Reshaping a nanobody interface with MsrB

MsrB is a peptide methionine sulfoxide reductase, an enzyme that repairs oxidized methionine in proteins. The site considered here consists mostly of loops, with a few strand residues, and mixes prolines and aromatic rings with charged groups.

The target sequence is: MTNRDQWQQLDEEQYRVARCGGTERPFTGKYWDHKGDGTYVCVCCRAPLFDSRHKYDSGSGWPSFWQPAEGADIAELTDTSHGMARTEVRCGNCQAHLGHVFPDGPPPTGLRYCINSASLDFSPRGG

The binder is a nanobody, starting from: EVQLVESGGRLVRTGGSLRLSCAASGYTSSRYTMGWFRQAPGKEREVVAAIIANDNDLFYADSVKGRFTISRDNAKNTVYLQMNSLKPEDTAVYYCARKDGSYDKSSSQDYKLYWGQGTQVTVSS

In silico complex, binder last:
């Protein structure tokens, strides 16, 4: 499987979210309740973004992480589109929209990375 | 464990309004998402509106934005869906759903989503 094949196989929802900045509907994505051990990678460019060991059940309907994977390149941008500042997060390698980060997460970071499953693919550990 | 009871579904004319209620009982956490899904005949169940977790963020499906309003009454442990400007395509069984979350990463990993039994909304031409 090549990166080019994966890029060219974005479905409409993946494209709408990762490239157009849309938000997936809660409880509809592949990963909000996913328990697999491994790395969540960018759906567009396959860069590592989040580790299953940082995933937790936020109750939000989207996959949630309390920090990025070690060494992951995550861009953060201010988003004021709703009259309040939110911090948008993007893949630092290809600028795909991932979701937002909030300061209401658990220890040790206090952060909640609320990420669209449509922006992620999953790479099992050891696989 | 959580139990959810929906009410308020009925027949209504195009352009009309309707208010759905969902009362939650049993174990509840302060960190939850609660909202409404709907399923029309021959279609998959879809999320309509939800109150997201502990930040009071609201989600609305594009097809209902500007027409539907979700709200809650914490004293009654109840969530409401005010549906205005109803259209025939809003006809569906509407289900209340709830997801509790936790800061305790080890105890919260069951990812259980609780469902009510559904209430029928029919919008006639």
């Amino acid at each position: 499987m090549t990166n080019r094949d994966q890029w060219q196989q974005l479905d409409e929802e993946q494209y709408r979210v990762a490239r157009c900045g849309g938000t997936e509907r809660p409880f509809t994505g592949k990963y909000w309740d996913h328990k697999g051990d491994g790395t969540y990678v960018c759906v567009c460019c396959r860069a590592p973004l989040f580790d299953s060991r940082h995933k937790y059940d936020s109750g939000s309907g989207w996959p949630s992480f309390w920090q990025p994977a070690e060494g992951a390149d995550i861009a953060e941008l201010t988003d004021t589109s709703h009259g309040m500042a939110r911090t948008e997060v993007r893949c630092g390698n290809c600028q795909a929209h991932l979701g937002h980060v909030f300061p209401d997460g658990p220890p040790p970071t206090g952060l909640r990375y609320c990420i669209n499953s449509a922006s992620l693919d999953f790479s099992p550990r050891g696989g | 464990e959580v139990q959810l009871v929906e009410s308020g579904g009925r027949l209504v004319r195009t352009g009309g309004s309707l208010r759905l209620s969902c009362a939650a009982s049993g174990y509840t956490s302060s960190r939850y998402t609660m909202g409404w899904f709907r399923q029309a005949p021959g279609k998959e169940r879809e999320v309509v509106a939800a109150i997201i977790a502990n930040d009071n963020d609201l989600f609305y499906a594009d097809s209902v934005k500007g027409r539907f309003t979700i709200s809650r009454d914490n004293a009654k442990n109840t969530v409401y869906l005010q549906m205005n400007s109803l259209k025939p395509e809003d006809t569906a069984v509407y289900y209340c759903a709830r997801k509790d979350g936790s800061y305790d990463k080890s105890s919260s990993q069951d990812y259980k989503l609780y469902w009510g039994q559904g209430t029928q909304v029919t919008v006639s031409s």

Numbering runs sequentially along each chain and follows no antibody scheme. All structures and binding outcomes here are computational estimates, and none has been measured.

In the starting model, the binder's framework, CDR1 and CDR2 meet target R25 to F27 and G59 to W62, while CDR3 reaches the loops around target K35, D57 and P106. Each mutant is compared with its parent, the best design so far.

With binder T33->H in CDR1, the modelled interface deteriorates sharply. The threonine rests against target F27 and hydrogen bonds to the backbone of target G59. The mutant has no reliable pose, perhaps because a histidine ring cannot fit the same space.

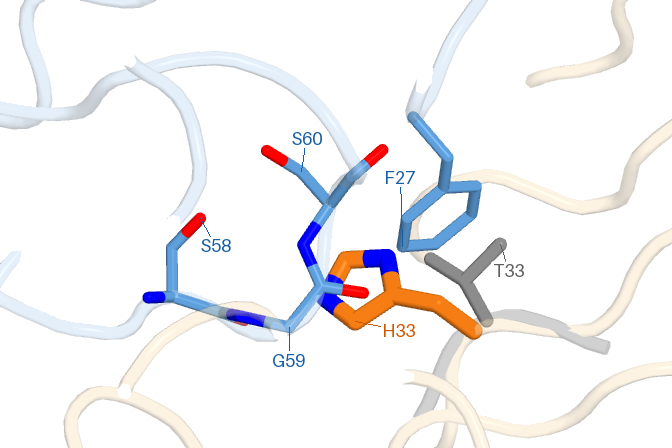
Binder T33->H laid onto the parent's pose near target F27, G59 and S60, with the old side chain gray, the new one orange and target residues blue. These views use one predicted model apiece and draw its polar contacts as dashes; a bond that most other predictions lack is treated as absent in the text.

In CDR3, D100->E is predicted to be highly damaging. The aspartate only grazes target D57 and G59, yet one extra methylene leaves the binder without a convincing placement. The contacts do not explain this.

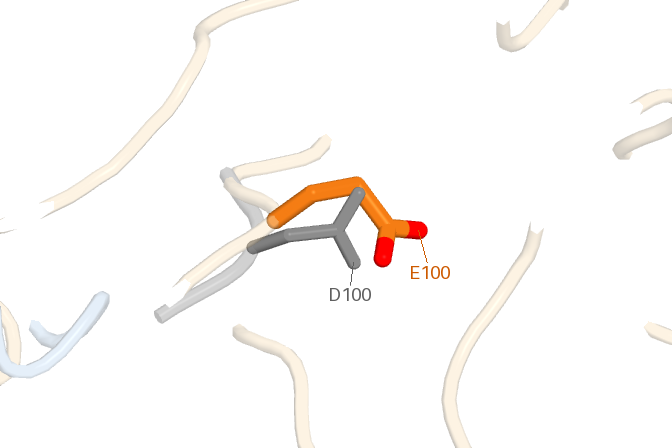
Binder D100->E on the parent's pose, with no target residue near enough to draw.

The double mutant I52->V + Y111->I is expected to be a much weaker binder. In the parent, I52 of CDR2 touches target P26, S60 and W62, while Y111 of CDR3 lies against target W32, D33, K35 and D57 and hydrogen bonds to K55. Both side chains shrink and no dependable pose remains. Lost packing is plausible, but neither substitution can be singled out.

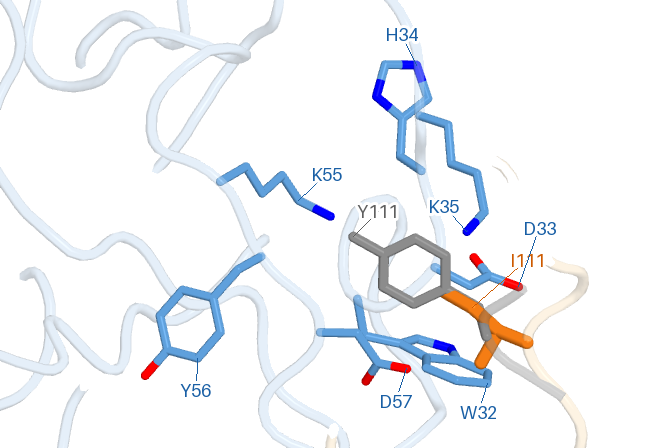
Binder Y111->I among target W32 to K35 and K55 to D57.

Binder F59->N, in CDR2, is computed to be strongly unfavorable. The phenylalanine covers target R25 and P26, and aromatic rings pair well with both arginine and proline. A small polar amide probably cannot replace that surface, and the mutant's placement is uncertain.

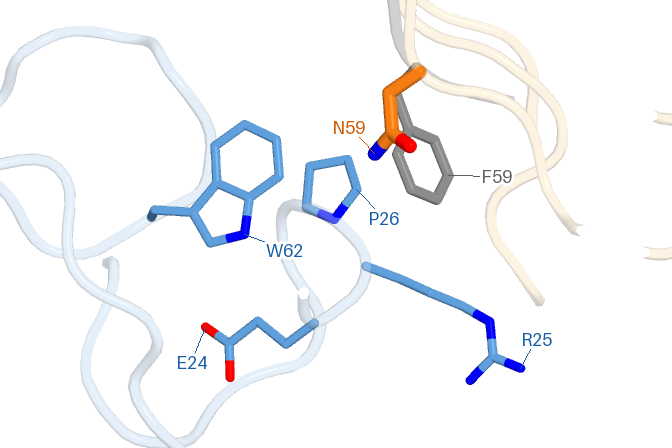
Binder F59->N on the parent's pose, beside target R25, P26 and W62.

The modelled interface deteriorates greatly with T33->Q + I52->S. A longer side chain replaces the threonine at target F27 and G59, and a small polar one replaces the isoleucine at target P26, S60 and W62. Either could account for the lack of a trustworthy pose.

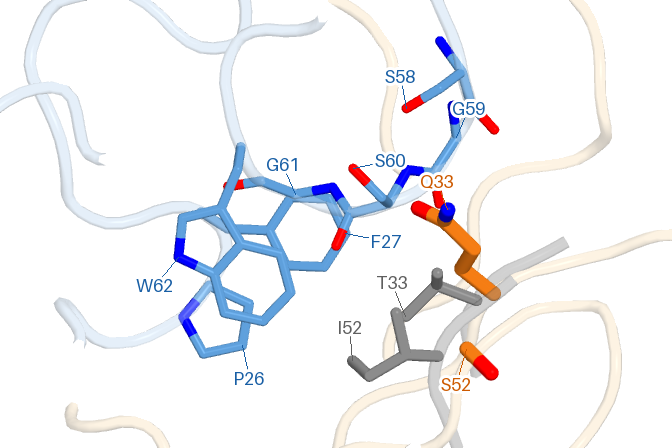
Binder T33->Q + I52->S on the parent's pose, with target P26, F27 and S58 to W62.

In CDR2, N54->G is predicted to be advantageous, and this mutant becomes the parent. The asparagine only brushes target D104, and the glycine is similarly marginal to target D104 and R112. The gains lie nearby: binder A53 meets target G59, binder D55 meets target F102, and binder R31 hydrogen bonds to the backbone of target S58. Binder Y103 loses its contact with target G105. Glycine's backbone freedom may let CDR2 settle closer.

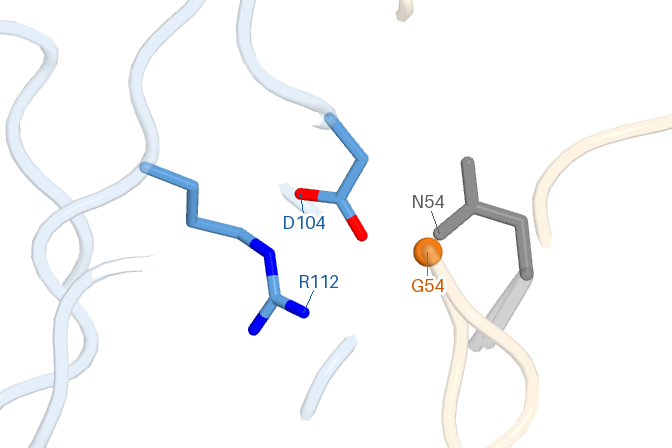
Binder N54->G near target D104 and R112.

The CDR3 substitution D100->G is computed to be very unfavorable. The aspartate had little direct contact in the starting model, but its removal leaves no credible pose. Since glutamate also fares badly, aspartate may help hold the binder's own loop in shape.

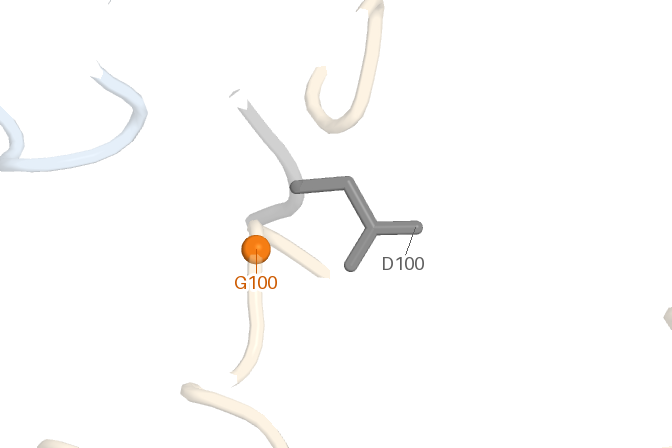
Binder D100->G, with no target residue within drawing distance.

With Q109->S in CDR3, the modelled interface improves, and the serine is carried forward. The glutamine has no consistent target contact in the parent. Serine sits against target D57 and hydrogen bonds to it, with a further backbone hydrogen bond to target K35. A short hydroxyl side chain seems well suited to reaching that carboxylate. Binder F37 gains contact with target F27, and binder Y111 with target W32 and D33. Binder R31 loses its bond to target S58 but also its proximity to the like-charged target R112, and binder K105 leaves target Y56.

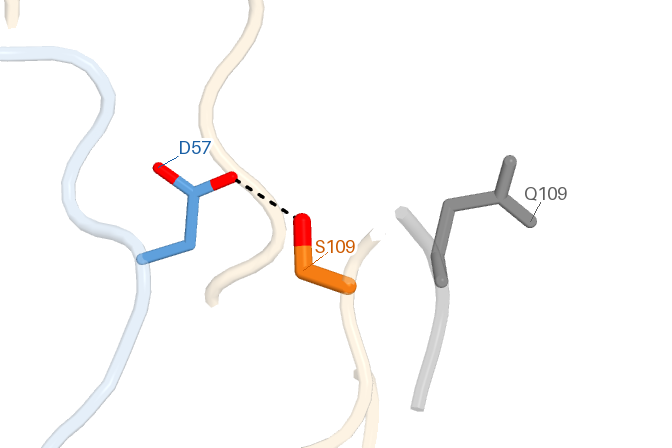
Binder Q109->S beside target D57, with the old binder laid onto the new pose.

Combining S102->N + S109->F in CDR3 is predicted to be severely damaging. Both serines engage target D57, with S102 doing so backbone to backbone. Phenylalanine removes the hydroxyl at 109 and adds bulk, but with two changes and no reliable pose, the cause stays open.

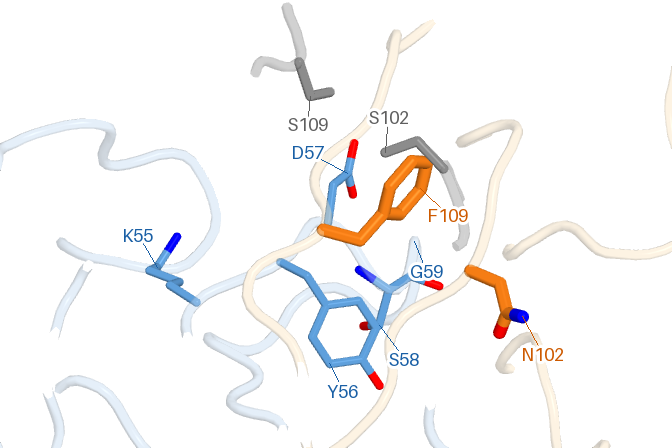
Binder S102->N + S109->F on the parent's pose, along target K55 to G59.

The CDR3 mutant G101->R is expected to be a far weaker binder. Glycine skims target D57 to G59, whereas arginine leans on target S58 and forms a salt bridge with target D104 and a hydrogen bond to its backbone. However, it also approaches the positive target R112. Binder R31 loses its own backbone contact with target D104, and binder A53 leaves target G59. Repulsion and displaced neighbors may outweigh the new salt bridge.

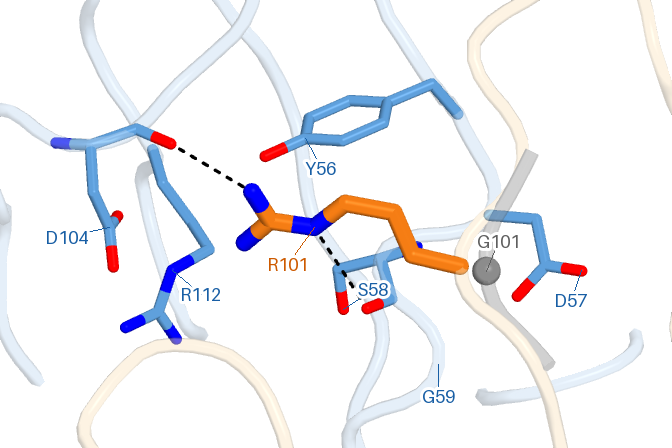
Binder G101->R with target S58, D104 and R112.

For G101->R + D110->R, the modelled interface deteriorates heavily. Binder D110 makes only glancing contact with target K35, and the mutant cannot be placed with confidence. A positive charge near that lysine could be unwelcome, but G101->R alone is already very costly.

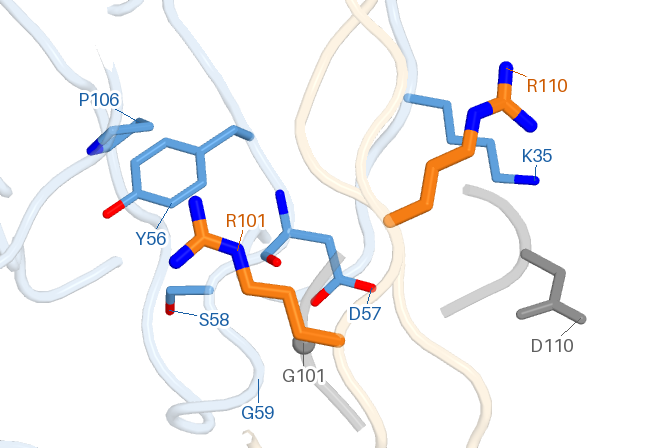
Binder G101->R + D110->R on the parent's pose, near target K35, Y56 to G59 and P106.

In CDR2, A53->I + D55->N is computed to be favorable, and both substitutions join the parent. Alanine touched target G59, while the larger isoleucine lies against target S58 and S60. The aspartate was only loosely near target F102, D104 and R112, and the asparagine has no steady partner. CDR3 also gains hydrogen bonds to the target backbone: binder Y103 to target D104, binder D104 to target D57, and binder S106 to target H34. Fuller packing, less negative charge near target D104, or both could be responsible.

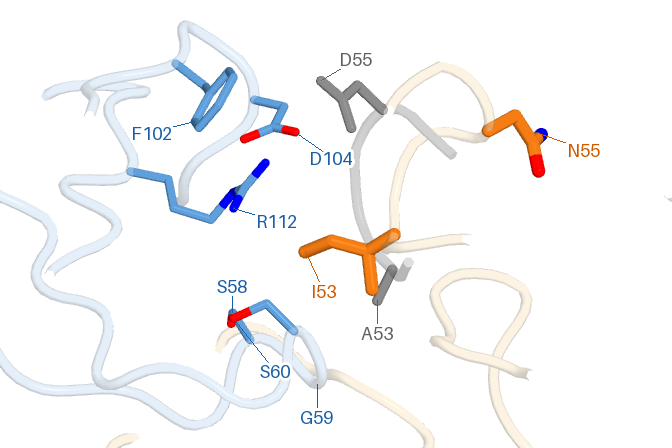
Binder A53->I + D55->N with target S58 to S60, F102, D104 and R112.

The pair T33->V + I52->L is predicted to be very damaging. Valine keeps threonine's shape, which fits against target F27, but lacks the hydroxyl that bonds to target G59. Leucine moves the branch point of the side chain facing target S60 and W62. No convincing pose emerges, suggesting that at least one position needs a precise fit.

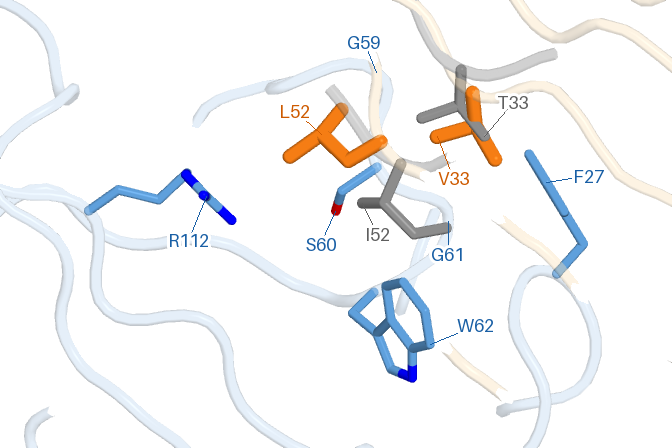
Binder T33->V + I52->L near target F27 and G59 to W62.

With Y111->R, the nanobody is expected to be a much weaker binder. Tyrosine's packing against target W32, D33, K35 and D57 and its hydrogen bond to K55 give way to a faint contact with D57. The CDR3 bonds recently gained with the target backbone also disappear, and a new salt bridge from binder D57 to target R112 does not compensate. Flexible, positive arginine probably suits this lysine-flanked patch poorly.

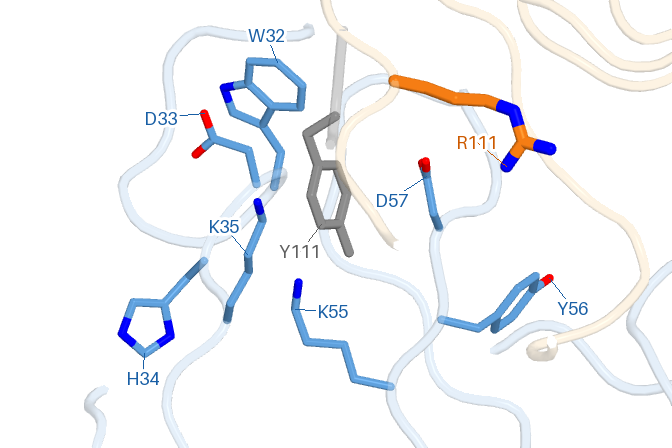
Binder Y111->R amid target W32 to K35 and K55 to D57.

In CDR3, Y103->F is computed to be highly unfavorable. The tyrosine lies along target G105, P106 and P107 and hydrogen bonds to the backbone of target D104. Phenylalanine keeps no stable contact, the pose shifts, and the binder's bonds to the backbones of target H34 and D57 through S106 and binder D104 are lost. The hydroxyl may help locate the ring.

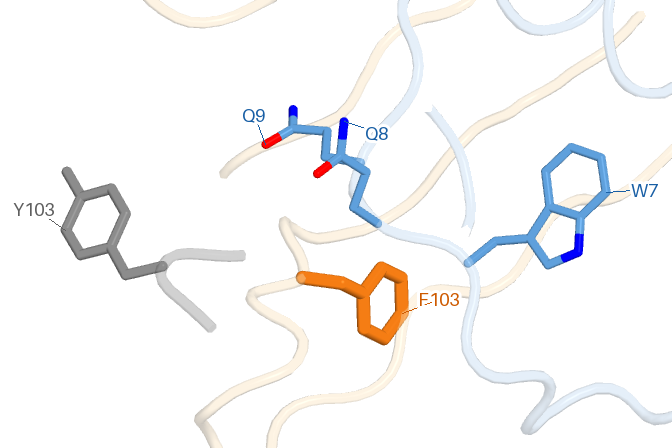
Binder Y103->F with target W7, Q8 and Q9, the old binder laid onto the new pose.

With Y103->V, the modelled interface deteriorates, though less than with phenylalanine. Valine scarcely reaches target P106, and binder D104 and S106 lose hydrogen bonds to the target backbone. Binder K105 picks up contacts with target W66, P106 and P108, which may soften the loss.

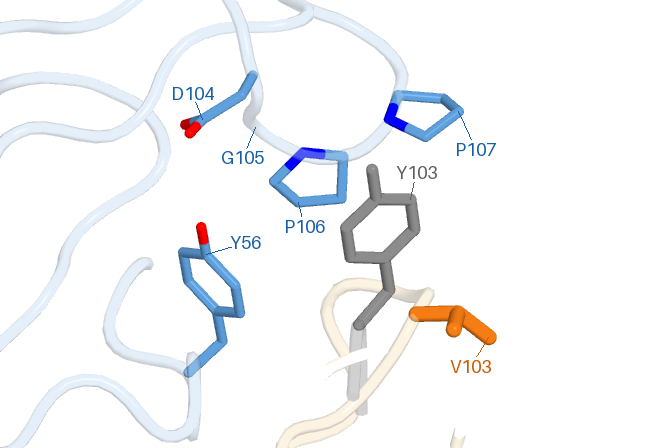
Binder Y103->V beside target Y56 and D104 to P107.

The best design overall carries A53->I + N54->G + D55->N + Q109->S. Its interface is confidently modelled, and it is expected to be a much stronger binder than the start.

Its sequence is: EVQLVESGGRLVRTGGSLRLSCAASGYTSSRYTMGWFRQAPGKEREVVAAIIIGNNDLFYADSVKGRFTISRDNAKNTVYLQMNSLKPEDTAVYYCARKDGSYDKSSSSDYKLYWGQGTQVTVSS

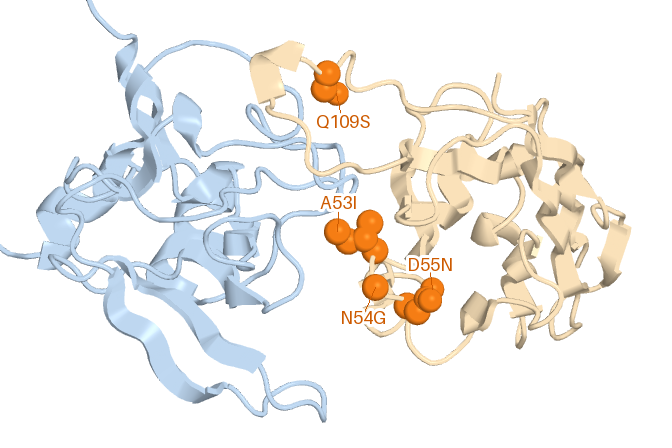
The final complex, with the target pale blue, the binder pale orange and side chains that differ from the start as orange spheres.

The predictions favor a binder that covers MsrB's exposed rings and hydrogen bonds to its loop backbones. Binder F37, V47, F59 and L113 supply hydrophobic surface for target R25 to F27. Threonine at binder 33 links target F27 and G59, and isoleucines at 52 and 53 cover target S58, S60 and W62. Glycine is preferred at binder 54, while I53 and N55 are supported only as a pair.

In CDR3, the models favor tyrosines at 103 and 111, each combining broad packing with a hydrogen bond. Target D57 is a polar hub, met by binder K99, a small serine at 109, and the backbone at 102 and 104. The predictions argue for keeping binder D100 and against arginine at 101 or 111, bulk at 33, and shrinking the aromatic side chains at 59, 103 and 111.